# Reading a nanobody interface on a bacterial rhodanese domain

The target is a bacterial rhodanese domain-containing protein, and the binder is a nanobody (VHH).

Target sequence: MHKTISTEELKKKLDARGADFILVDVLSKEKYAARHVPGAKNIPETPDYAKTFEAALQVPKETEIAVYCSSSTCHASVRAADTLEKAGYTNVLHYKDGIAGWEQAGLAFTPAE

Starting nanobody: QVQLVESGGSLVQPGGSLRLSCAASGRTYLINVVGWFRQAPGKEREFVAAIEWDGGSTNYADSAKGRFTLSRDNTKNTVYLQMNSLKPDDTAVYYCAAMRYGPPSPRPEDYDYWGQGTQVTVSS

Residues are numbered sequentially along each chain, not by an antibody scheme. All structures and effects on binding described here come from prediction, not measurement.

The site is mostly loop. The nanobody's CDR1 lies against target D20, strand residue I22, G39, K41 and V59. CDR2 meets target Y32, H36, K41 and N42. CDR3 reaches target helix residue L14, the loop from R17 to F21, and P38 and T110. Every replacement is made in the nanobody, on the best design so far.

## Round 1: Y101W/P103L

In CDR3, Y101 packs against target L14 and R17 and hydrogen-bonds to the backbone of G18 and F21, while P103 rests on target P38 and T110. With both replaced, computed binding is about unchanged.

W101 contacts target L14 and P38, bonding to the latter's backbone, and L103 retains only T110. Gains and losses may cancel. The starting design stays.

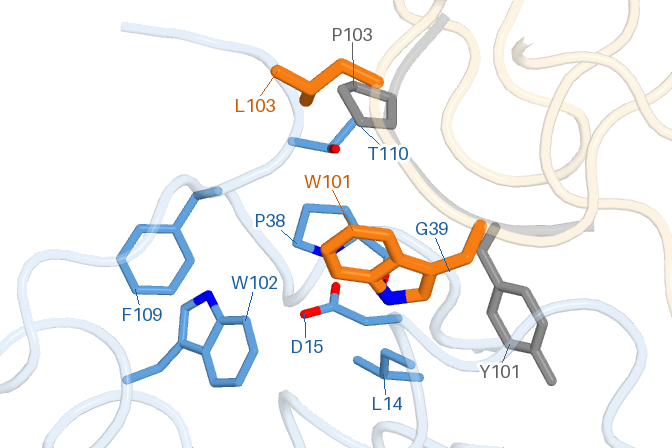
Y101W/P103L near target L14, P38 and T110, with old side chains gray, new ones orange and target residues blue. Each close-up shows one of several predicted models, with close polar atoms joined by dashes; the discussion ignores those that don't recur across predictions.

## Round 2: E52L/Y101I

E52 in CDR2 hydrogen-bonds to target Y32 and H36, and Y101 sits against target L14 and R17. The double replacement ranks worse and is dropped.

The prediction finds no reliable way to dock this variant. Both new side chains lack polar groups, which may matter, but their effects cannot be separated.

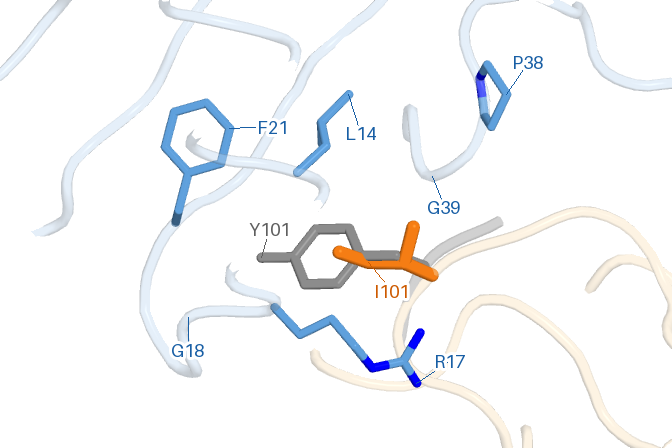
Y101I with target L14, R17, G18 and F21.

## Round 3: I31V

I31 in CDR1 hydrogen-bonds to target K41 through its own backbone. Shortening it to valine leaves the ranking about level, and it is not adopted.

V31 makes the same bond. A main-chain contact probably cares little about one side-chain carbon.

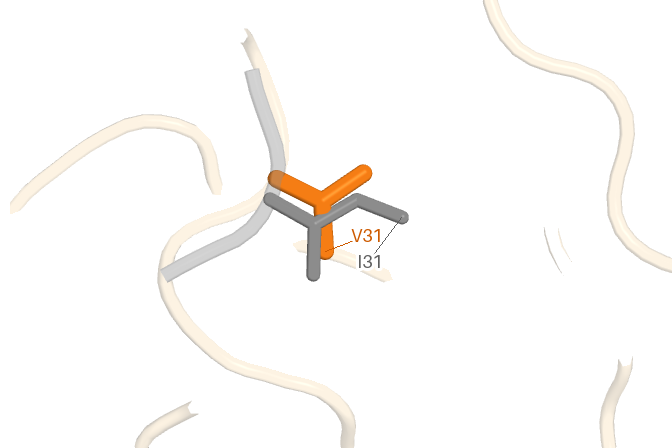
I31V, with no target residue near enough to draw.

## Round 4: D110Q

D110 in CDR3 also uses its backbone, bonding to target R17. Glutamine makes little difference to predicted binding, so aspartate stays.

Q110 only grazes R17, and binder N32 loses its bond to target G39. Neither bond seems essential here.

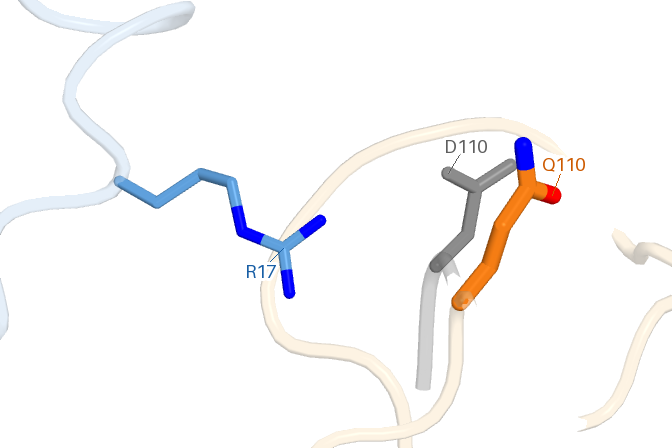
D110Q beside target R17.

## Round 5: Y101R

Y101, which packs on target L14 and R17 and bonds to the backbone of G18 and F21, is now replaced alone. Predicted binding is far stronger, and this becomes the best design so far.

R101 still packs on target L14 but hydrogen-bonds to the backbone of K13 and L14. Carbonyls near the end of a helix often lack partners, and arginine's long, positive side chain is likely well suited to satisfying them.

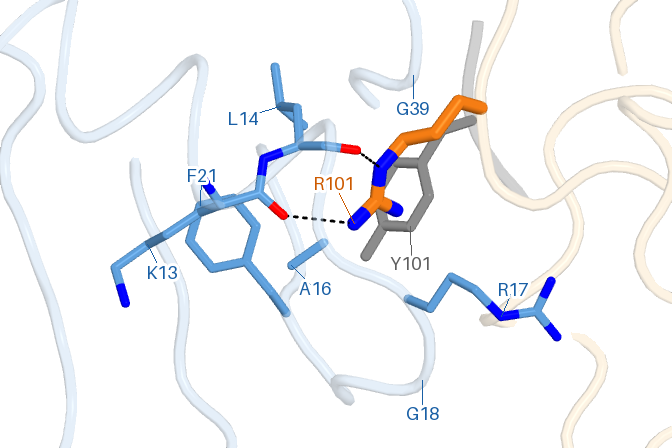
Y101R among target K13, L14, R17, G18 and F21.

## Round 6: R27F

R27 in CDR1 forms a salt bridge with target D20. With phenylalanine there, computed binding goes down, and arginine is retained.

F27 makes no lasting contact with the target. The likely cost is the charge pair, which a neutral ring cannot supply.

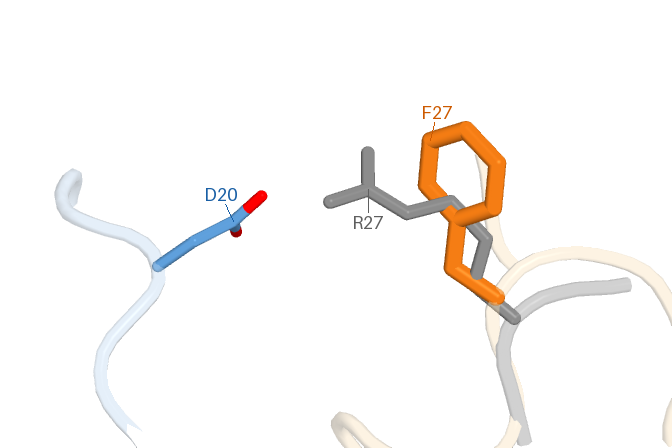
R27F next to target D20.

## Round 7: R101F

R101 bonds to the backbone of target K13 and L14 and packs on L14. Phenylalanine is expected to hurt and is not carried forward.

F101 packs on target L14 and F21 but cannot donate side-chain hydrogen bonds. Hydrophobic contact alone appears to be a poor substitute.

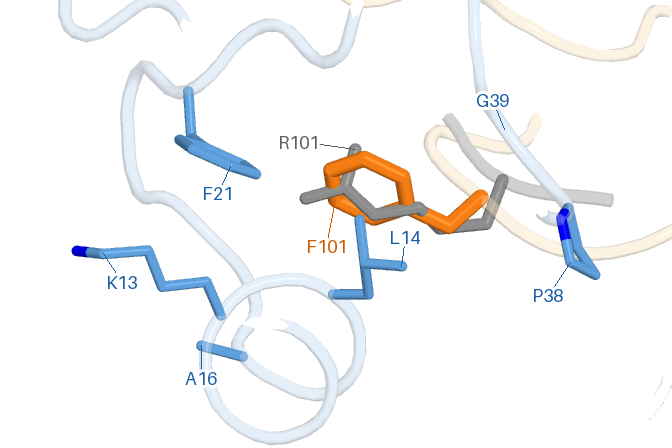
R101F with target K13, L14 and F21.

## Round 8: R100N/R101W

In CDR3, R100 bonds to the backbone of target G18 and A19, and R101 to that of K13 and L14. The modelled interface deteriorates when both are replaced, so the arginines stay.

N100 hardly reaches the target. W101 packs broadly, from target L14 to F21, L23 and G39, and bonds to the G18 backbone. Broader contact need not mean a better design, though either replacement could be responsible.

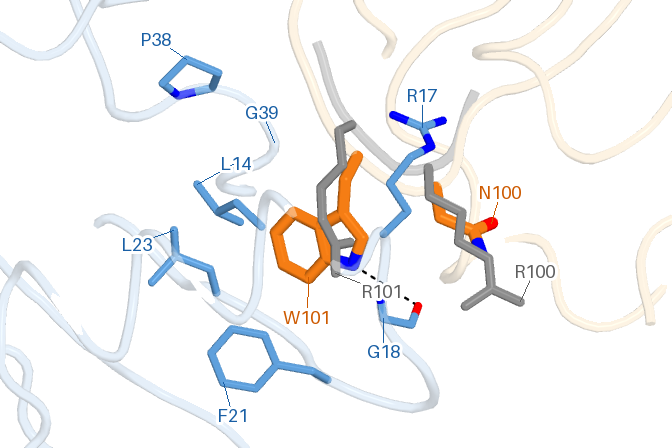
R100N/R101W near target L14, R17, G18, F21 and L23.

## Round 9: R27V/L30V

In CDR1, R27 pairs with target D20, which L30 only brushes. The double valine variant ranks worse and is set aside.

Neither valine holds a contact, and binder N32 and R100 lose bonds to target G39 and A19. The missing salt bridge fits round 6, but L30V may contribute too.

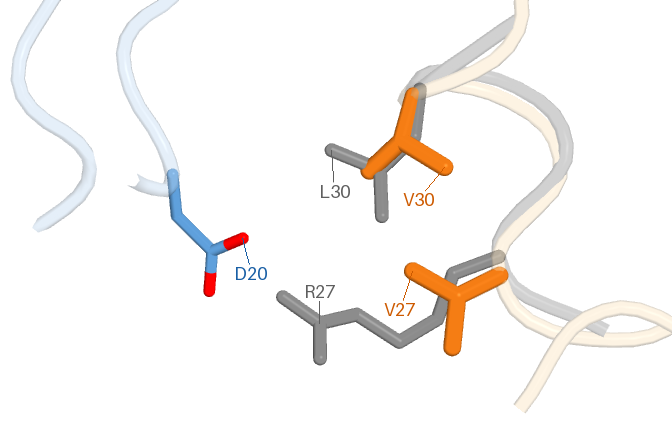
R27V/L30V beside target D20.

## Round 10: D54I

D54 in CDR2 packs on target Y32 and bonds to the backbone of N42. Isoleucine makes predicted binding much weaker, and aspartate is kept.

I54 packs on target K41 and N42 and bonds to Y32 through its own backbone, but the N42 bond is gone. These polar neighbours probably suit a small acidic side chain better than a branched hydrocarbon.

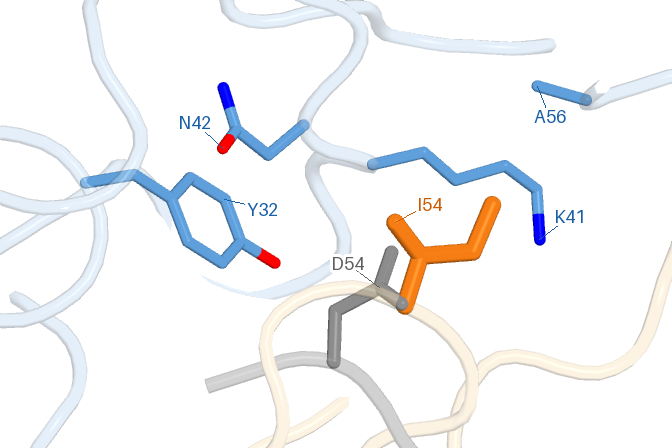
D54I among target Y32, K41 and N42.

## Round 11: S57L/E109Y

S57 in CDR2 skims target T110 and P111, while E109 in CDR3 has no persistent contact. Together the replacements are expected to help, and both enter the best design so far.

Binder L57 packs on target P111, a natural nonpolar pairing, and the backbone of Y109 bonds to target R17. Either could explain the gain, and a backbone bond does not show that tyrosine itself is needed.

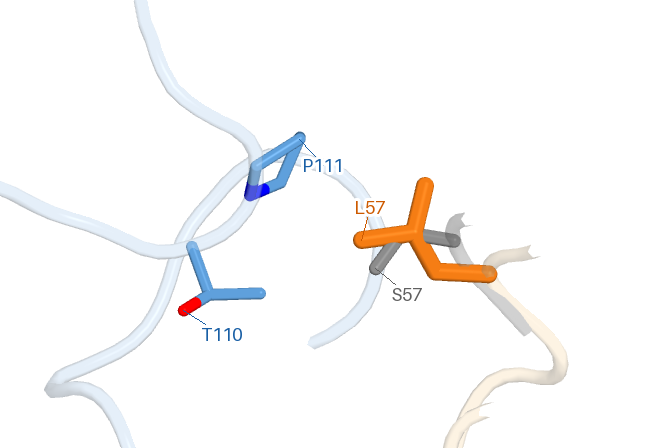
S57L with target T110 and P111.

## Round 12: D112R

D112 in CDR3 makes a salt bridge with target R17. Computed binding falls sharply when the charge is reversed, so D112 remains.

R112 is barely in reach of target R17 and G18, and binder R100 and Y109 both lose their bonds to R17. Trading attraction for repulsion probably unsettles this whole patch.

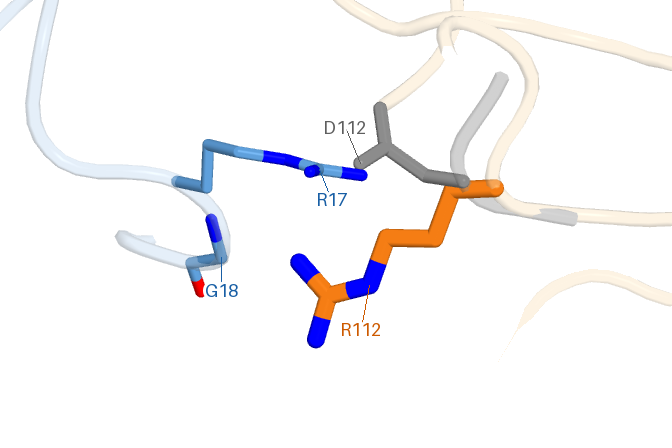
D112R near target R17 and G18.

## Round 13: R27E

Glutamate takes the place of R27, the salt-bridge partner of target D20. The variant ranks far worse and is discarded.

No dependable bound arrangement emerges. Two facing acids would repel, which could explain why this costs more than the neutral F27.

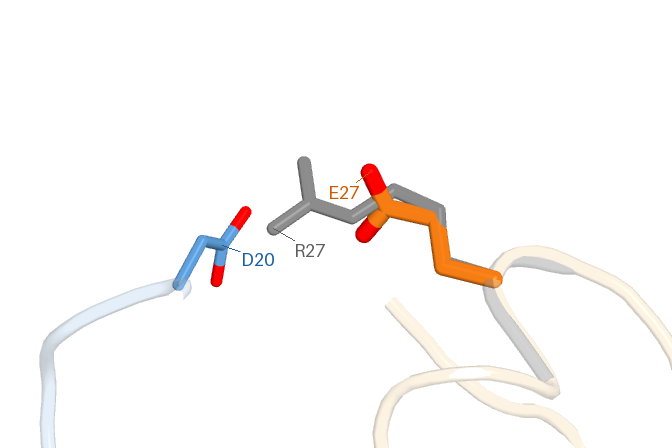
R27E beside target D20, with the variant laid onto the earlier design's pose.

## Round 14: R100Y

R100 now packs on target R17 and bonds to the backbone of R17 and A19. With tyrosine, the modelled interface holds about steady, and the best design so far is unchanged.

Y100 lies against target R17 and G18. Ring packing may make up for the lost hydrogen bonds.

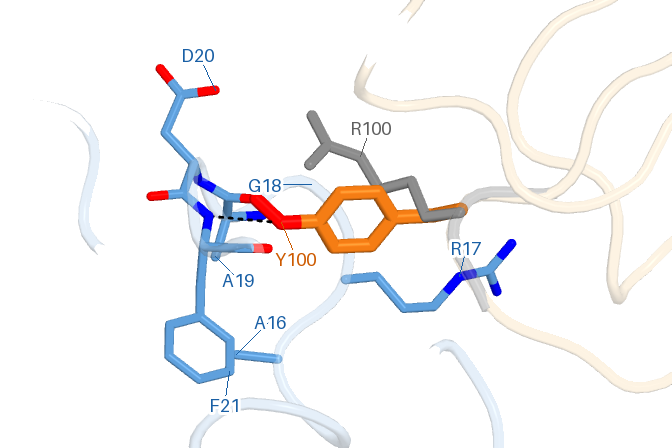
R100Y along the target loop, including R17, G18 and A19.

## Round 15: L30F

L30 in CDR1 now packs on target D20. Phenylalanine improves the modelled interface and is carried forward.

F30 keeps D20 and also reaches target I22, so the larger ring likely covers nonpolar surface that leucine misses. Binder R101 also picks up bonds to the backbone of target K13 and A16.

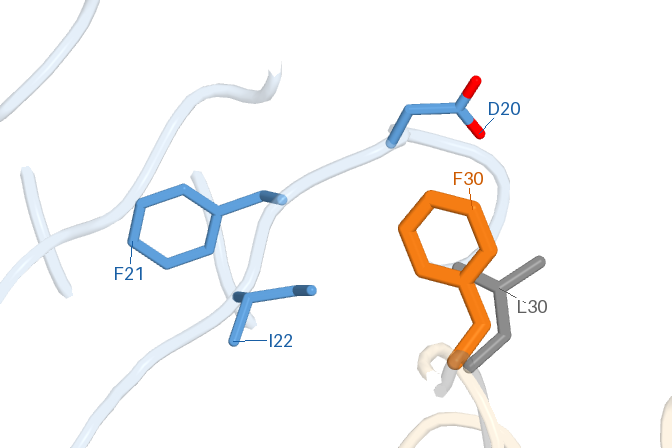
L30F with target D20, F21 and I22.

## Round 16: R101I/Y109T

R101 bonds to the backbone of target K13, L14 and A16, and Y109 uses its own backbone to bond to target R17. Predicted binding is much weaker with this pair of replacements, and neither is kept.

I101 retains only packing on target L14, and T109 loses steady contact. Losing arginine's bonds fits round 7, although the share due to Y109T is unknown.

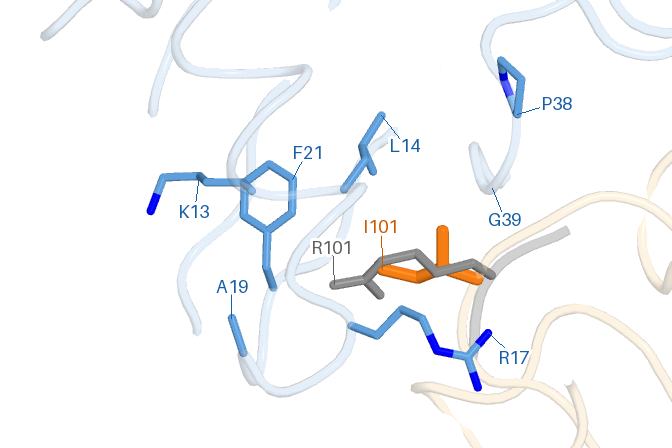
R101I near target K13, L14 and R17.

## Round 17: L57A/R100G

Binder L57 packs on target P111, while R100 now bonds to the backbone of target A19 and forms a salt bridge with D20. Trimming both sends computed binding far down, so both are retained.

A57 and G100 scarcely touch the target, and binder R101 loses its K13 bond and sits near the like-charged target R17. Lost contacts and a more flexible CDR3 are both plausible causes, and neither replacement is isolated.

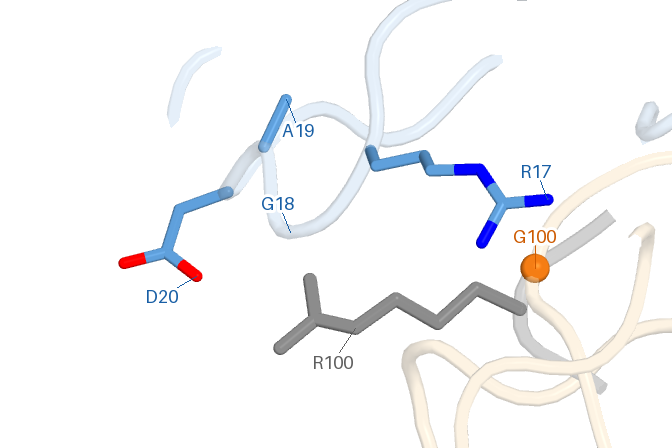
R100G beside target R17, G18, A19 and D20.

## Round 18: Y29W

Y29 in CDR1 packs on target I22 and the stretch from L57 to P60, and its backbone bonds to target K41. Tryptophan ranks far worse and is not adopted.

W29 keeps target I22, V59 and K41 but loses L57, Q58 and P60. Binder N32 and R101 also lose bonds to target K41 and A16. The bulkier ring probably cannot settle where tyrosine does.

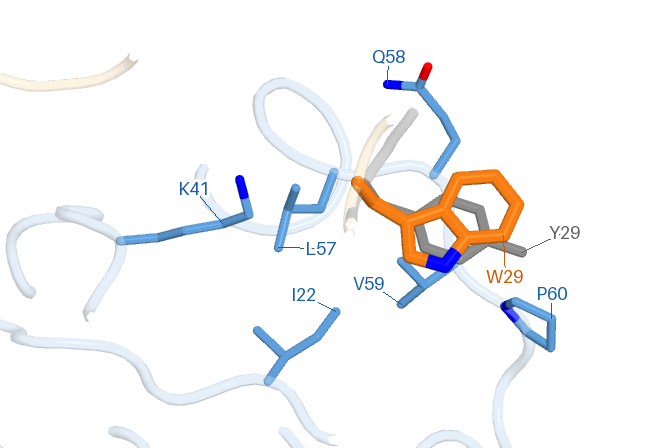
Y29W among target I22, K41 and L57 to P60.

## Round 19: F30L/D54G

F30 packs on target D20 and I22, while D54 packs on target Y32 and bonds to the N42 backbone. The modelled interface deteriorates greatly with both replaced, and the variant is dropped.

L30 no longer reaches target I22, G54 barely meets Y32, and binder R100 loses its salt bridge to D20. F30L undoes the gain of round 15, and the larger size of this loss suggests that D54G adds a cost.

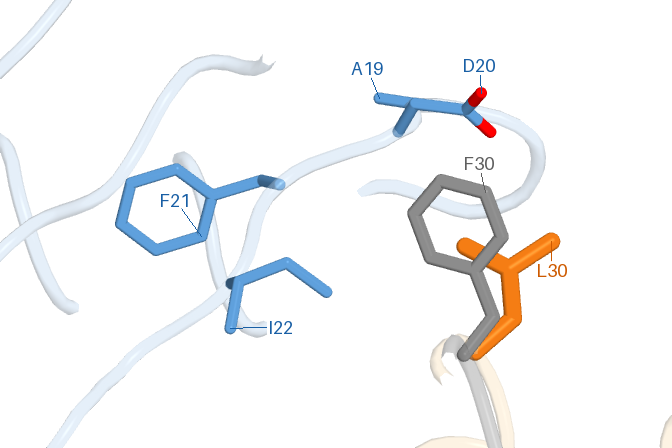
F30L with target D20, F21 and I22.

## The final design

The best design overall comes from round 15 and carries L30F/S57L/Y101R/E109Y. It ranks far better than the start, and its interface is predicted with confidence.

Final nanobody: QVQLVESGGSLVQPGGSLRLSCAASGRTYFINVVGWFRQAPGKEREFVAAIEWDGGLTNYADSAKGRFTLSRDNTKNTVYLQMNSLKPDDTAVYYCAAMRRGPPSPRPYDYDYWGQGTQVTVSS

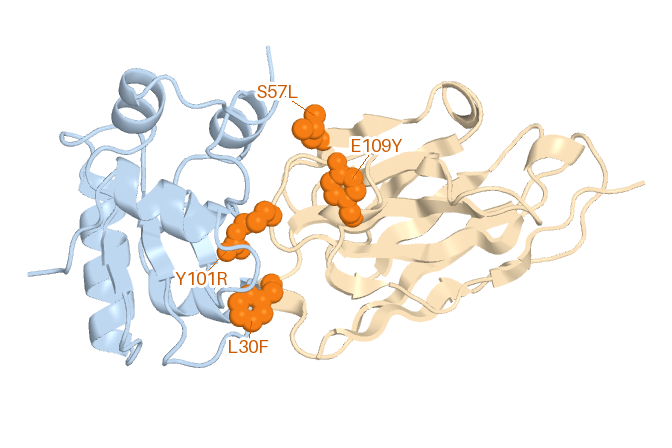
The final complex, with the target pale blue, the binder pale orange and side chains that differ from the start as orange spheres.

## What this target wants from a binder

The predictions favor complementary charges at the target's R17 to D20 loop: arginine at binder position 27 facing D20, and aspartate at 112 facing R17. At binder 101 they favor arginine, which bonds to the target backbone around K13, L14 and A16.

Around target I22, fit appears to matter more than bulk, with tyrosine preferred at binder 29 and phenylalanine at 30. Binder 54 does best as aspartate beside target Y32 and N42. Leucine at binder 57 and tyrosine at 109 are supported only as a pair. Binder positions 31, 100 and 110 tolerate valine, tyrosine and glutamine, respectively.

The predictions argue against reversing either charge at 27 or 112, putting a hydrophobic side chain at 27, 54 or 101, enlarging 29 to tryptophan, or trimming 57 and 100 together.